Side-chain variants of a minibinder against a DUF4440 domain-containing protein

The starting design was a 93-residue minibinder that laid its second and third helices against a mostly helical surface of the target, a DUF4440 domain-containing protein. All structures and changes in binding described here were computed, not measured.

Target sequence: MKGIIFLLSFLTVSGIGYAQSKNDQQLEEIRKVIIASNAIYSDLANKGDGSILTRYTDDACLMPPNSAPICGRDNILNFFKGGPKVHSKFVVQHIYGDGNDFVTEESSYELYDLDHNKIDEGKVLVIWKKTAAGWKMHRDMFSSNRTTH

Starting binder sequence: ERLGISREEVEAVFTPSVLDIMRKAAEQNGGELSPVMVKALLQERAEAGGLTPQQRRYLRRLQASPSFLAVLNRALASPDNEATIDALYENFG

The predicted pose of the binder on its target:
Amino acid sequence: MKGIIFLLSFLTVSGIGYAQSKNDQQLEEIRKVIIASNAIYSDLANKGDGSILTRYTDDACLMPPNSAPICGRDNILNFFKGGPKVHSKFVVQHIYGDGNDFVTEESSYELYDLDHNKIDEGKVLVIWKKTAAGWKMHRDMFSSNRTTH
Amino acid sequence: ERLGISREEVEAVFTPSVLDIMRKAAEQNGGELSPVMVKALLQERAEAGGLTPQQRRYLRRLQASPSFLAVLNRALASPDNEATIDALYENFG
């Protein structure tokens, strides 16, 4: 009885494990793409020449604190042109989804001024969309952990 | 795997900012860049503009080289940008 139960459990677990392992591999590859995109993010934003828009879908919305959503390429560009130059650091905590059309990123962030002083920290929730040009940010929401000033 | 490109052209592609970005990405991936990370970073550099047609061709040839990822990861292990450029130029210049 023990050996039969183990064999049946092994076969069931093996089938479930194969499907789960393939999905985990897919999400892990997407996580690596997201890490790379996050690493270049503030450098593109700081250039002020529209290169930051390569990280977003054409119909994306940026959702900063204390603001209505900022939607569309011109409005997103104006947000970055109007803001201070910073160095960002993101740490990806979790990636959710099936990895086909959309994934959700849960991350922490830190912001530094150009003299490398820490000026902010918080959390990010991003819906990524798969496009012909790769994974792009579709809904980008962030919120500071600092108390309201 | 020499590609016939000058040291100055290597430096124009692998600026201090690009190298810093690559090191930060590697740090969050267990200390090394993976193939998909390198592809994403170099695609973003090309899409951002500021590269000549020759520099864009150089990037495509680098990504096609089977040794590029290993050489890049080894070169990035040094925090010294000059040493990193030396290694890239020696292998692909």
């Amino acid at each position: 009885m023990k050996g039969i139960i183990f064999l049946l459990s092994f076969l069931t677990v093996s089938g479930i494990g194969y499907a789960q392992s393939k999905n985990d591999q897919q999400l892990e590859e997407i996580r690596k793409v997201i890490i790379a995109s996050n690493a270049i993010y503030s450098d593109l934003a700081n250039k002020g020449d529209g290169s930051i828009l390569t990280r977003y879908t054409d119909d994306a919305c940026l959702m900063p604190p204390n603001s209505a959503p900022i939607c569309g390429r011109d409005n997103i560009l104006n947000f970055f042109k109007g803001g201070p130059k910073v160095h960002s650091k993101f740490v990806v905590q979790h990636i959710y989804g099936d990895g086909n059309d959309f994934v959700t990123e849960e991350s922490s962030y830190e912001l530094y001024d150009l003299d490398h002083n820490k000026i902010d920290e918080g959390k990010v929730l991003v819906i990524w969309k798969k496009t012909a040009a790769g994974w792009k940010m579709h809904r980008d929401m962030f919120s500071s952990n600092r108390t309201t000033h | 795997e020499r590609l016939g490109i000058s040291r100055e052209e290597v430096e124009a592609v692998f600026t201090p900012s690009v190298l810093d970005i690559m090191r930060k990405a590697a740090e969050q991936n267990g200390g090394e860049l993976s193939p998909v990370m390198v592809k994403a970073l170099l695609q973003e550099r090309a899409e951002a503009g500021g590269l000549t047609p020759q520099q864009r061709r150089y990037l495509r040839r680098l990504q096609a080289s089977p040794s590029f990822l290993a050489v890049l990861n080894r070169a990035l292990a040094s925090p010294d940008n000059e040493a990193t450029i030396d290694a890239l130029y020696e292998n692909f210049g």

On binder helix 2, S17 hydrogen-bonded to target D43, I21 lay against target A39, I40 and D43, and N29 met target K32. Binder Q28 touched target I35 and hydrogen-bonded to the backbone of target F90. On helix 3, V36, M37 and L41 together covered target K32, V33, I35 and A36, while Q43 hydrogen-bonded to the backbone of target A133. Binder E44 and E47 formed salt bridges with target R55 and K136, respectively. Each mutant was made from, and compared with, the best binder so far, termed the reference.

The predicted effect of V36A/M37Q on binding was strongly unfavorable. Binder V36 had rested on target K32 and V33, and M37 on target K32 and I35. With one side chain shortened and the other made polar, the binder could not be placed reliably on the target.

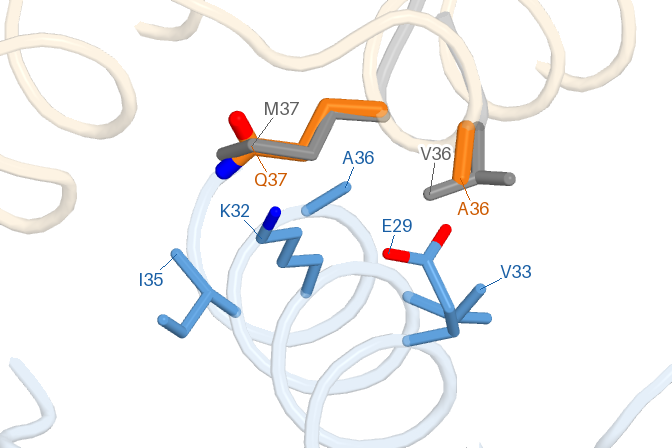
Binder V36A/M37Q laid onto the reference pose near target E29, K32, V33, I35 and A36, with old side chains gray, new ones orange and target residues blue. In every panel, a dashed line is a polar contact in that particular model; the discussion ignores those that don't recur across predictions.

The V36A mutant fell far short of the reference in predicted binding. This edit alone left the complex without a dependable pose, suggesting that the two valine methyl groups supplied important packing against target V33 and the hydrocarbon stem of K32.

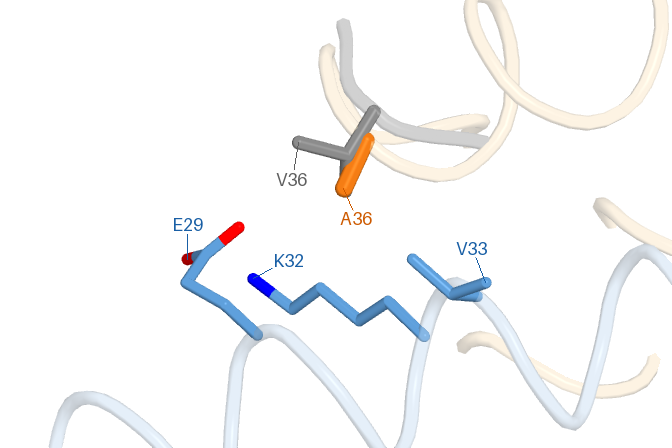
Binder V36A beside target E29, K32 and V33.

I21V amounted to a neutral edit for modelled binding. Valine, one carbon smaller, kept the contacts with target A39 and I40 but no longer reached D43, so that contact appeared dispensable. The edit was not kept.

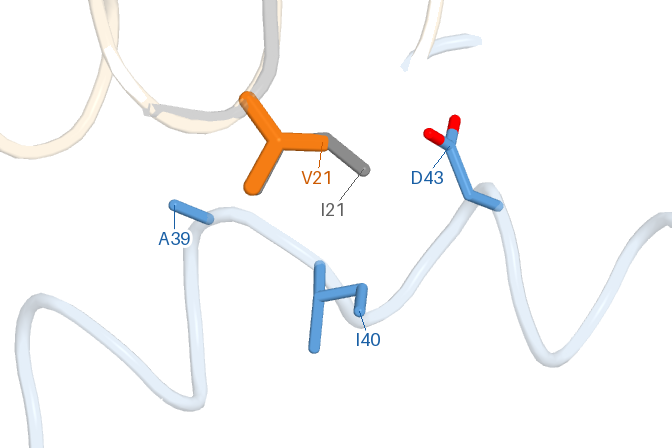
Binder I21V beside target A39, I40 and D43.

In this binder, M37E sharply reduced predicted binding. Methionine had lain across target K32 and I35, whereas the mutant had no well-defined placement. Although glutamate can pair with lysine, its carboxylate was probably a poor substitute for a nonpolar chain beside target I35.

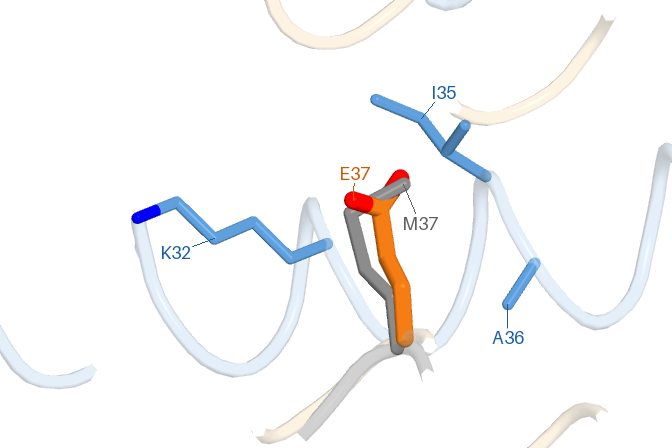
Binder M37E laid onto the reference pose near target K32, I35 and A36.

For Q43I/E44L, the computed effect on binding was highly unfavorable. The new side chains could form neither the hydrogen bond to the target A133 backbone nor the salt bridge to target R55, and no reliable pose emerged. The cost could not be divided between the edits.

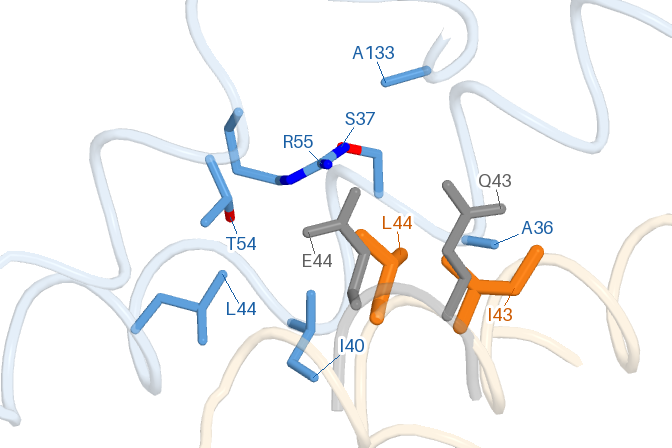
Binder Q43I/E44L with target A36, S37, I40, L44, T54, R55 and A133.

The I21T/A48L mutant underperformed the reference by a wide margin in predicted binding. Binder T21 still met target A39 and I40. Where A48 had only grazed the surface, leucine pressed against target I40, D43, L44 and K47, and its backbone hydrogen-bonded to K47. Binder E44 also gained target I40, but the bonds from binder Q43 to target A133 and binder E47 to target K136 were lost. The added bulk may have displaced helix 3, although a penalty from the polar threonine could not be excluded.

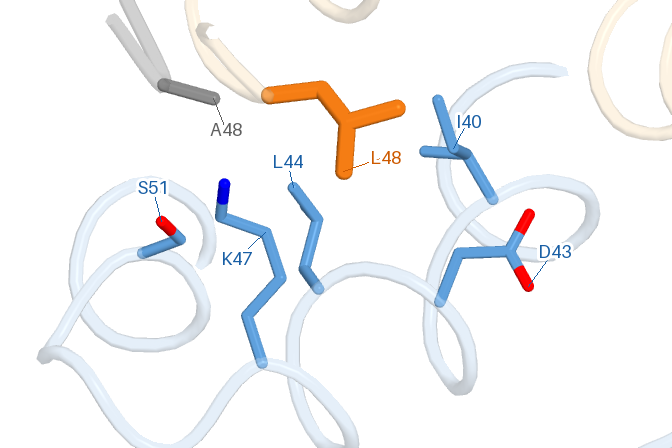
Binder A48L with target I40, D43, L44, K47 and S51.

Q28Y represented a large downgrade to modelled binding. Tyrosine touched target I35 and A39 but gave up glutamine's hydrogen bond to the target F90 backbone. Binder M37 gained target A36, and binder E44 shifted its packing from target R55 to I40. The ring may have fitted poorly where a slender amide had sat.

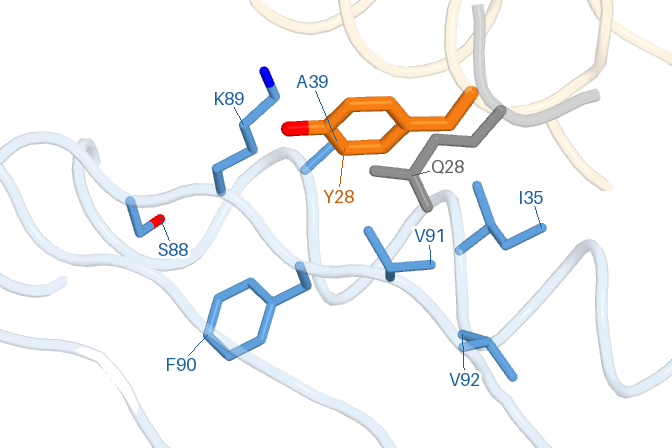
Binder Q28Y with target I35, A39 and S88 through V92.

E44I/R57E boosted predicted binding, and this mutant became the reference. Binder I44 kept glutamate's packing against target R55 and, in place of the salt bridge, added contacts with target S37 and I40. Binder position 57, on helix 4, had no consistent target contact before or after. Better nonpolar packing was thus a plausible explanation, though neither edit was tested alone.

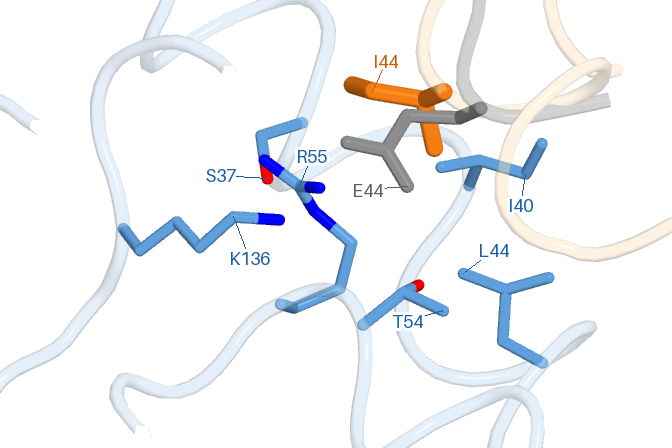
Binder E44I with target S37, I40, L44, T54, R55 and K136.

The expected effect of A48G on binding was unfavorable. Alanine had brushed target L44, K47, S51 and T54, while glycine made no lasting contact. The loss could have reflected either the missing methyl group or glycine's tendency to loosen a helix.

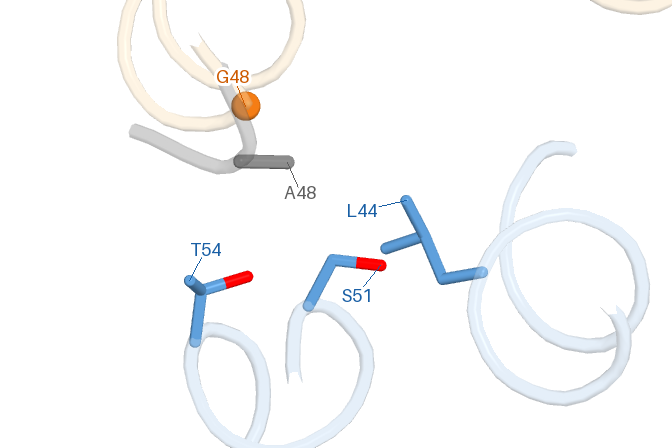
Binder A48G beside target L44, S51 and T54.

The L41I/I44E mutant trailed the reference in computed binding. Binder residue 41 left target A36 and only skimmed I40, while the restored glutamate held target I40 but not S37 or R55. Binder A40, Q43 and E47 also lost contacts with target V33, A133 and T54, respectively, suggesting that much of helix 3 sat less snugly.

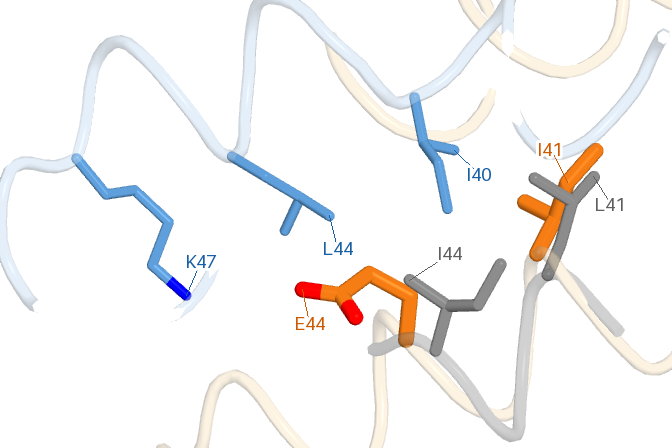
Binder L41I/I44E near target I40, L44 and K47, with the reference binder laid onto the new pose.

M37E, now made in the E44I/R57E background, was a severe downgrade to predicted binding. Replacing the methionine that covered target K32 and I35 again left no trustworthy pose, so the edits carried forward did not offset this substitution.

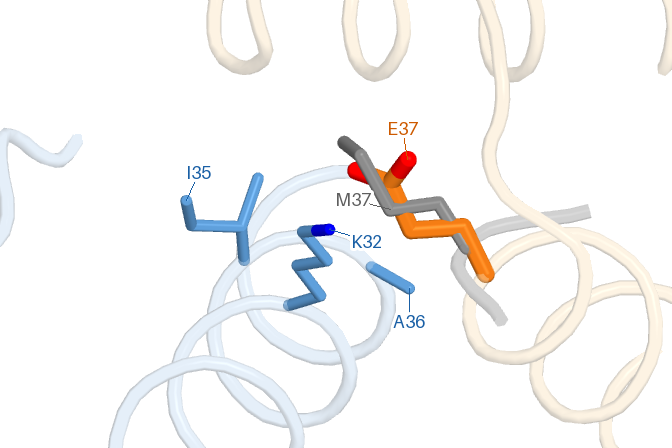
Binder M37E beside target K32, I35 and A36.

In this binder, N29D/A48V left modelled binding essentially unchanged and was not retained. Binder N29 had only lightly touched target K32 in the reference; aspartate formed salt bridges with target R31 and K32 but also approached the like-charged target E28. Binder V48 settled against target L44 and S51, and binder V36 gained target E29. Repulsion and the cost of stripping water from charged groups may have cancelled these gains.

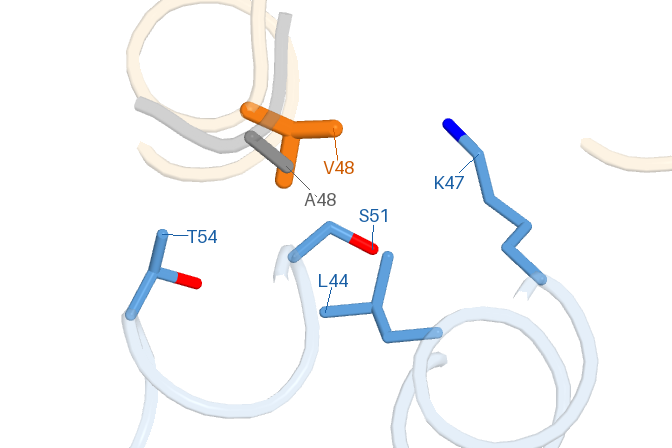
Binder A48V beside target L44, K47, S51 and T54.

K24L/I44K had a strongly unfavorable predicted effect on binding. Binder K24 had leaned on target A39, and I44 on target S37, I40 and R55, but the mutant's position was uncertain. Lysine beside target R55 would be expected to cause repulsion, although K24L may also have contributed.

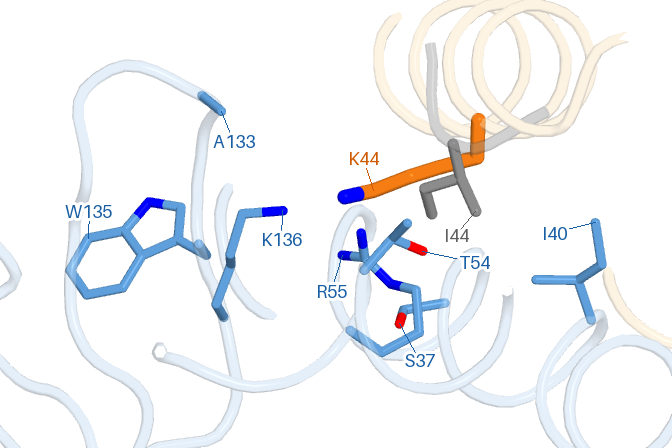
Binder I44K laid onto the reference pose near target S37, I40, T54, R55, A133, W135 and K136.

The Q28F mutant ranked far below the reference in computed binding. Phenylalanine made only glancing contact with target I35, F90 and V91, and could not reproduce glutamine's hydrogen bond; binder V36 meanwhile gained target E29. Together with Q28Y, this suggested that the site accommodated aromatic rings poorly.

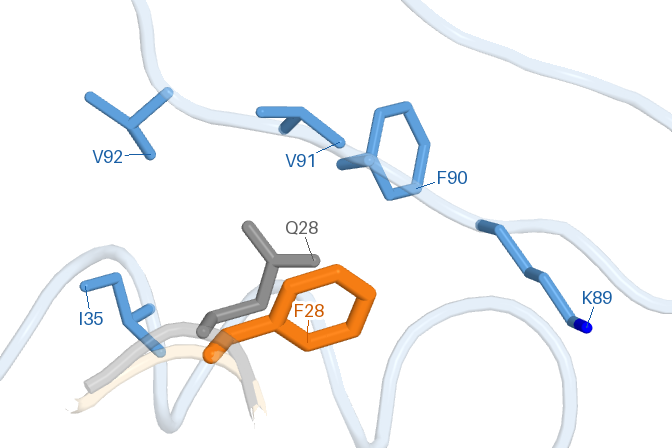
Binder Q28F with target I35 and K89 through V92.

A25V/Q54E was an upgrade to predicted binding, and both edits were carried forward. Alanine had scarcely reached target I35 and A39, whereas valine rested against target A36. Binder position 54, on helix 4, made no stable contact in either form. Binder V36 gained target E29, and binder Q28 lost its hydrogen bond to target F90, which therefore seemed not to be essential. Valine may have filled a small gap, but its contribution was not isolated.

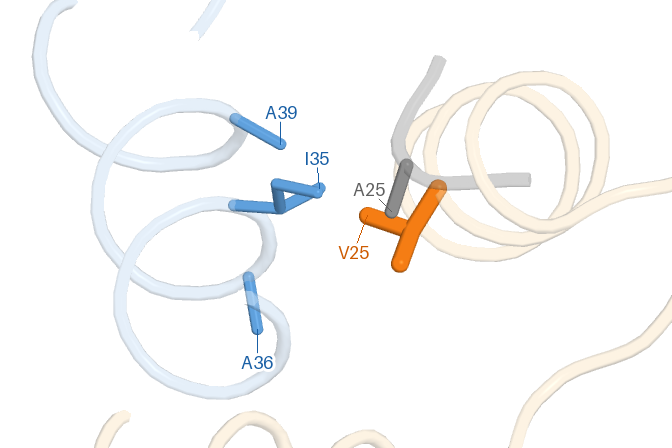
Binder A25V beside target I35, A36 and A39.

V25M/M37K reduced modelled binding. Binder M25 still met target A36, and K37 still lay along target K32 and I35, perhaps because lysine's long stem partly mimics methionine. Binder L41 gained target I40, and the binder A48 backbone hydrogen-bonded to target S51. However, binder Q28 lost target I35, binder V36 lost target E29 and V33, and binder R45 approached the like-charged target K47. Either edit could have driven this rearrangement.

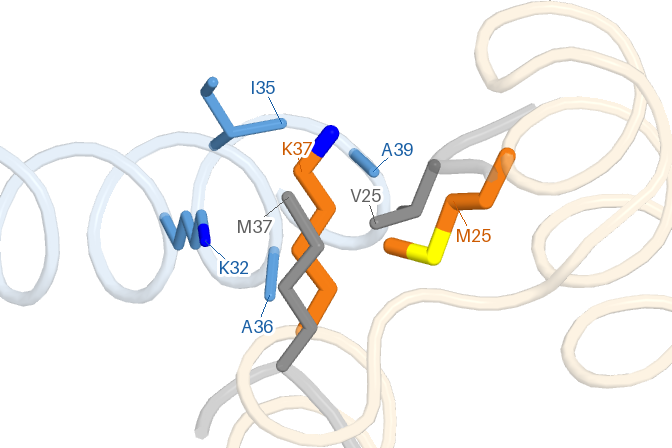
Binder V25M/M37K with target K32, I35, A36 and A39.

The computed effect of S34W/L41M on binding was very unfavorable. In a binder loop, tryptophan leaned on target K32, which serine had hardly touched, while residue 41 moved from target A36 to I40. Binder V25, Q28 and V36 lost target A36, I35 and E29, respectively. The new side chains seemed to make their contacts at the expense of neighboring ones.

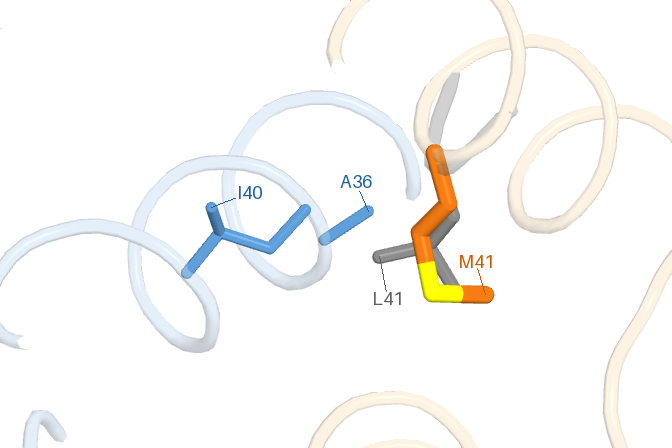
Binder L41M beside target A36 and I40.

The I21A mutant outperformed the reference in predicted binding and replaced it. Alanine preserved the contacts with target A39 and I40. Binder S17 gained packing against target D43 and binder V25 against target I35, although binder V36 lost target E29 and V33. The smaller side chain may have let helix 2 settle closer, consistent with the earlier tolerance of valine here.

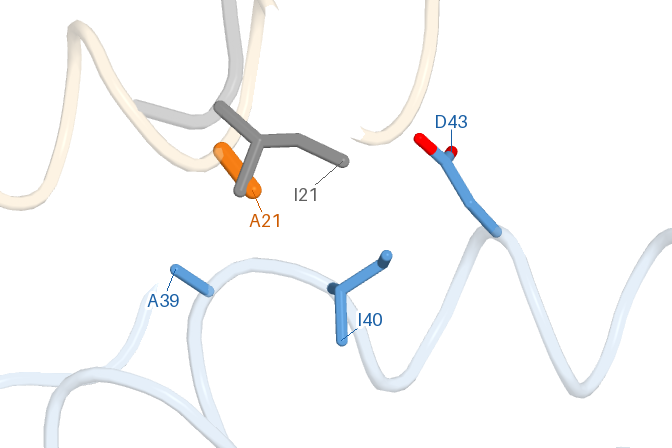
Binder I21A beside target A39, I40 and D43.

The best design overall carried I21A/A25V/E44I/Q54E/R57E. It had a confidently modelled interface and far better predicted binding than the starting design.

Final binder sequence: ERLGISREEVEAVFTPSVLDAMRKVAEQNGGELSPVMVKALLQIRAEAGGLTPEQREYLRRLQASPSFLAVLNRALASPDNEATIDALYENFG

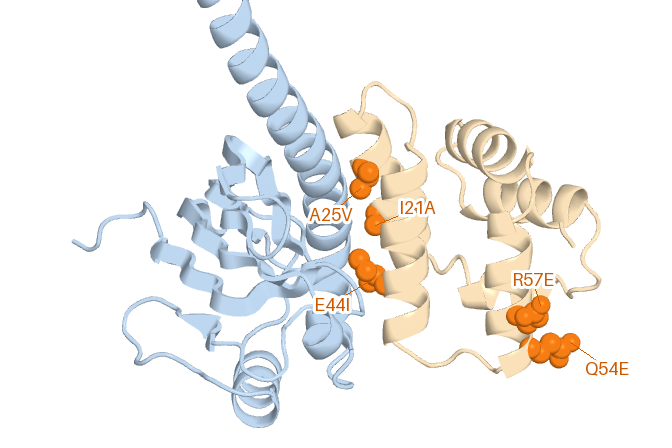
The whole final complex, with the target pale blue, the binder pale orange and side chains that differ from the start as orange spheres.

Taken together, the predictions favored a binder that covered the target helix from K32 to I40 with small and medium-sized nonpolar side chains. On binder helix 2, this meant alanine at 21 against target A39 and I40, and valine at 25 with glutamine at 28 against target I35. On helix 3, it meant methionine at 37 along target K32, alanine at 40 on target V33, leucine at 41 over target A36 and I40, and isoleucine at 44 among target S37, I40 and R55. Polar contacts bordered this patch, from binder S17 to target D43, binder Q43 to the target A133 backbone, and binder E47 to target R55 and K136.

Single edits predicted to weaken binding argued against aromatic rings at binder position 28, glutamate at 37, glycine at 48 and, at least in the starting design, alanine at 36. Lysine at 44, leucine at 48 and replacements for L41 were disfavored only in paired edits, making those cautions less certain. The predictions generally did not reward extra bulk when it disturbed neighboring contacts.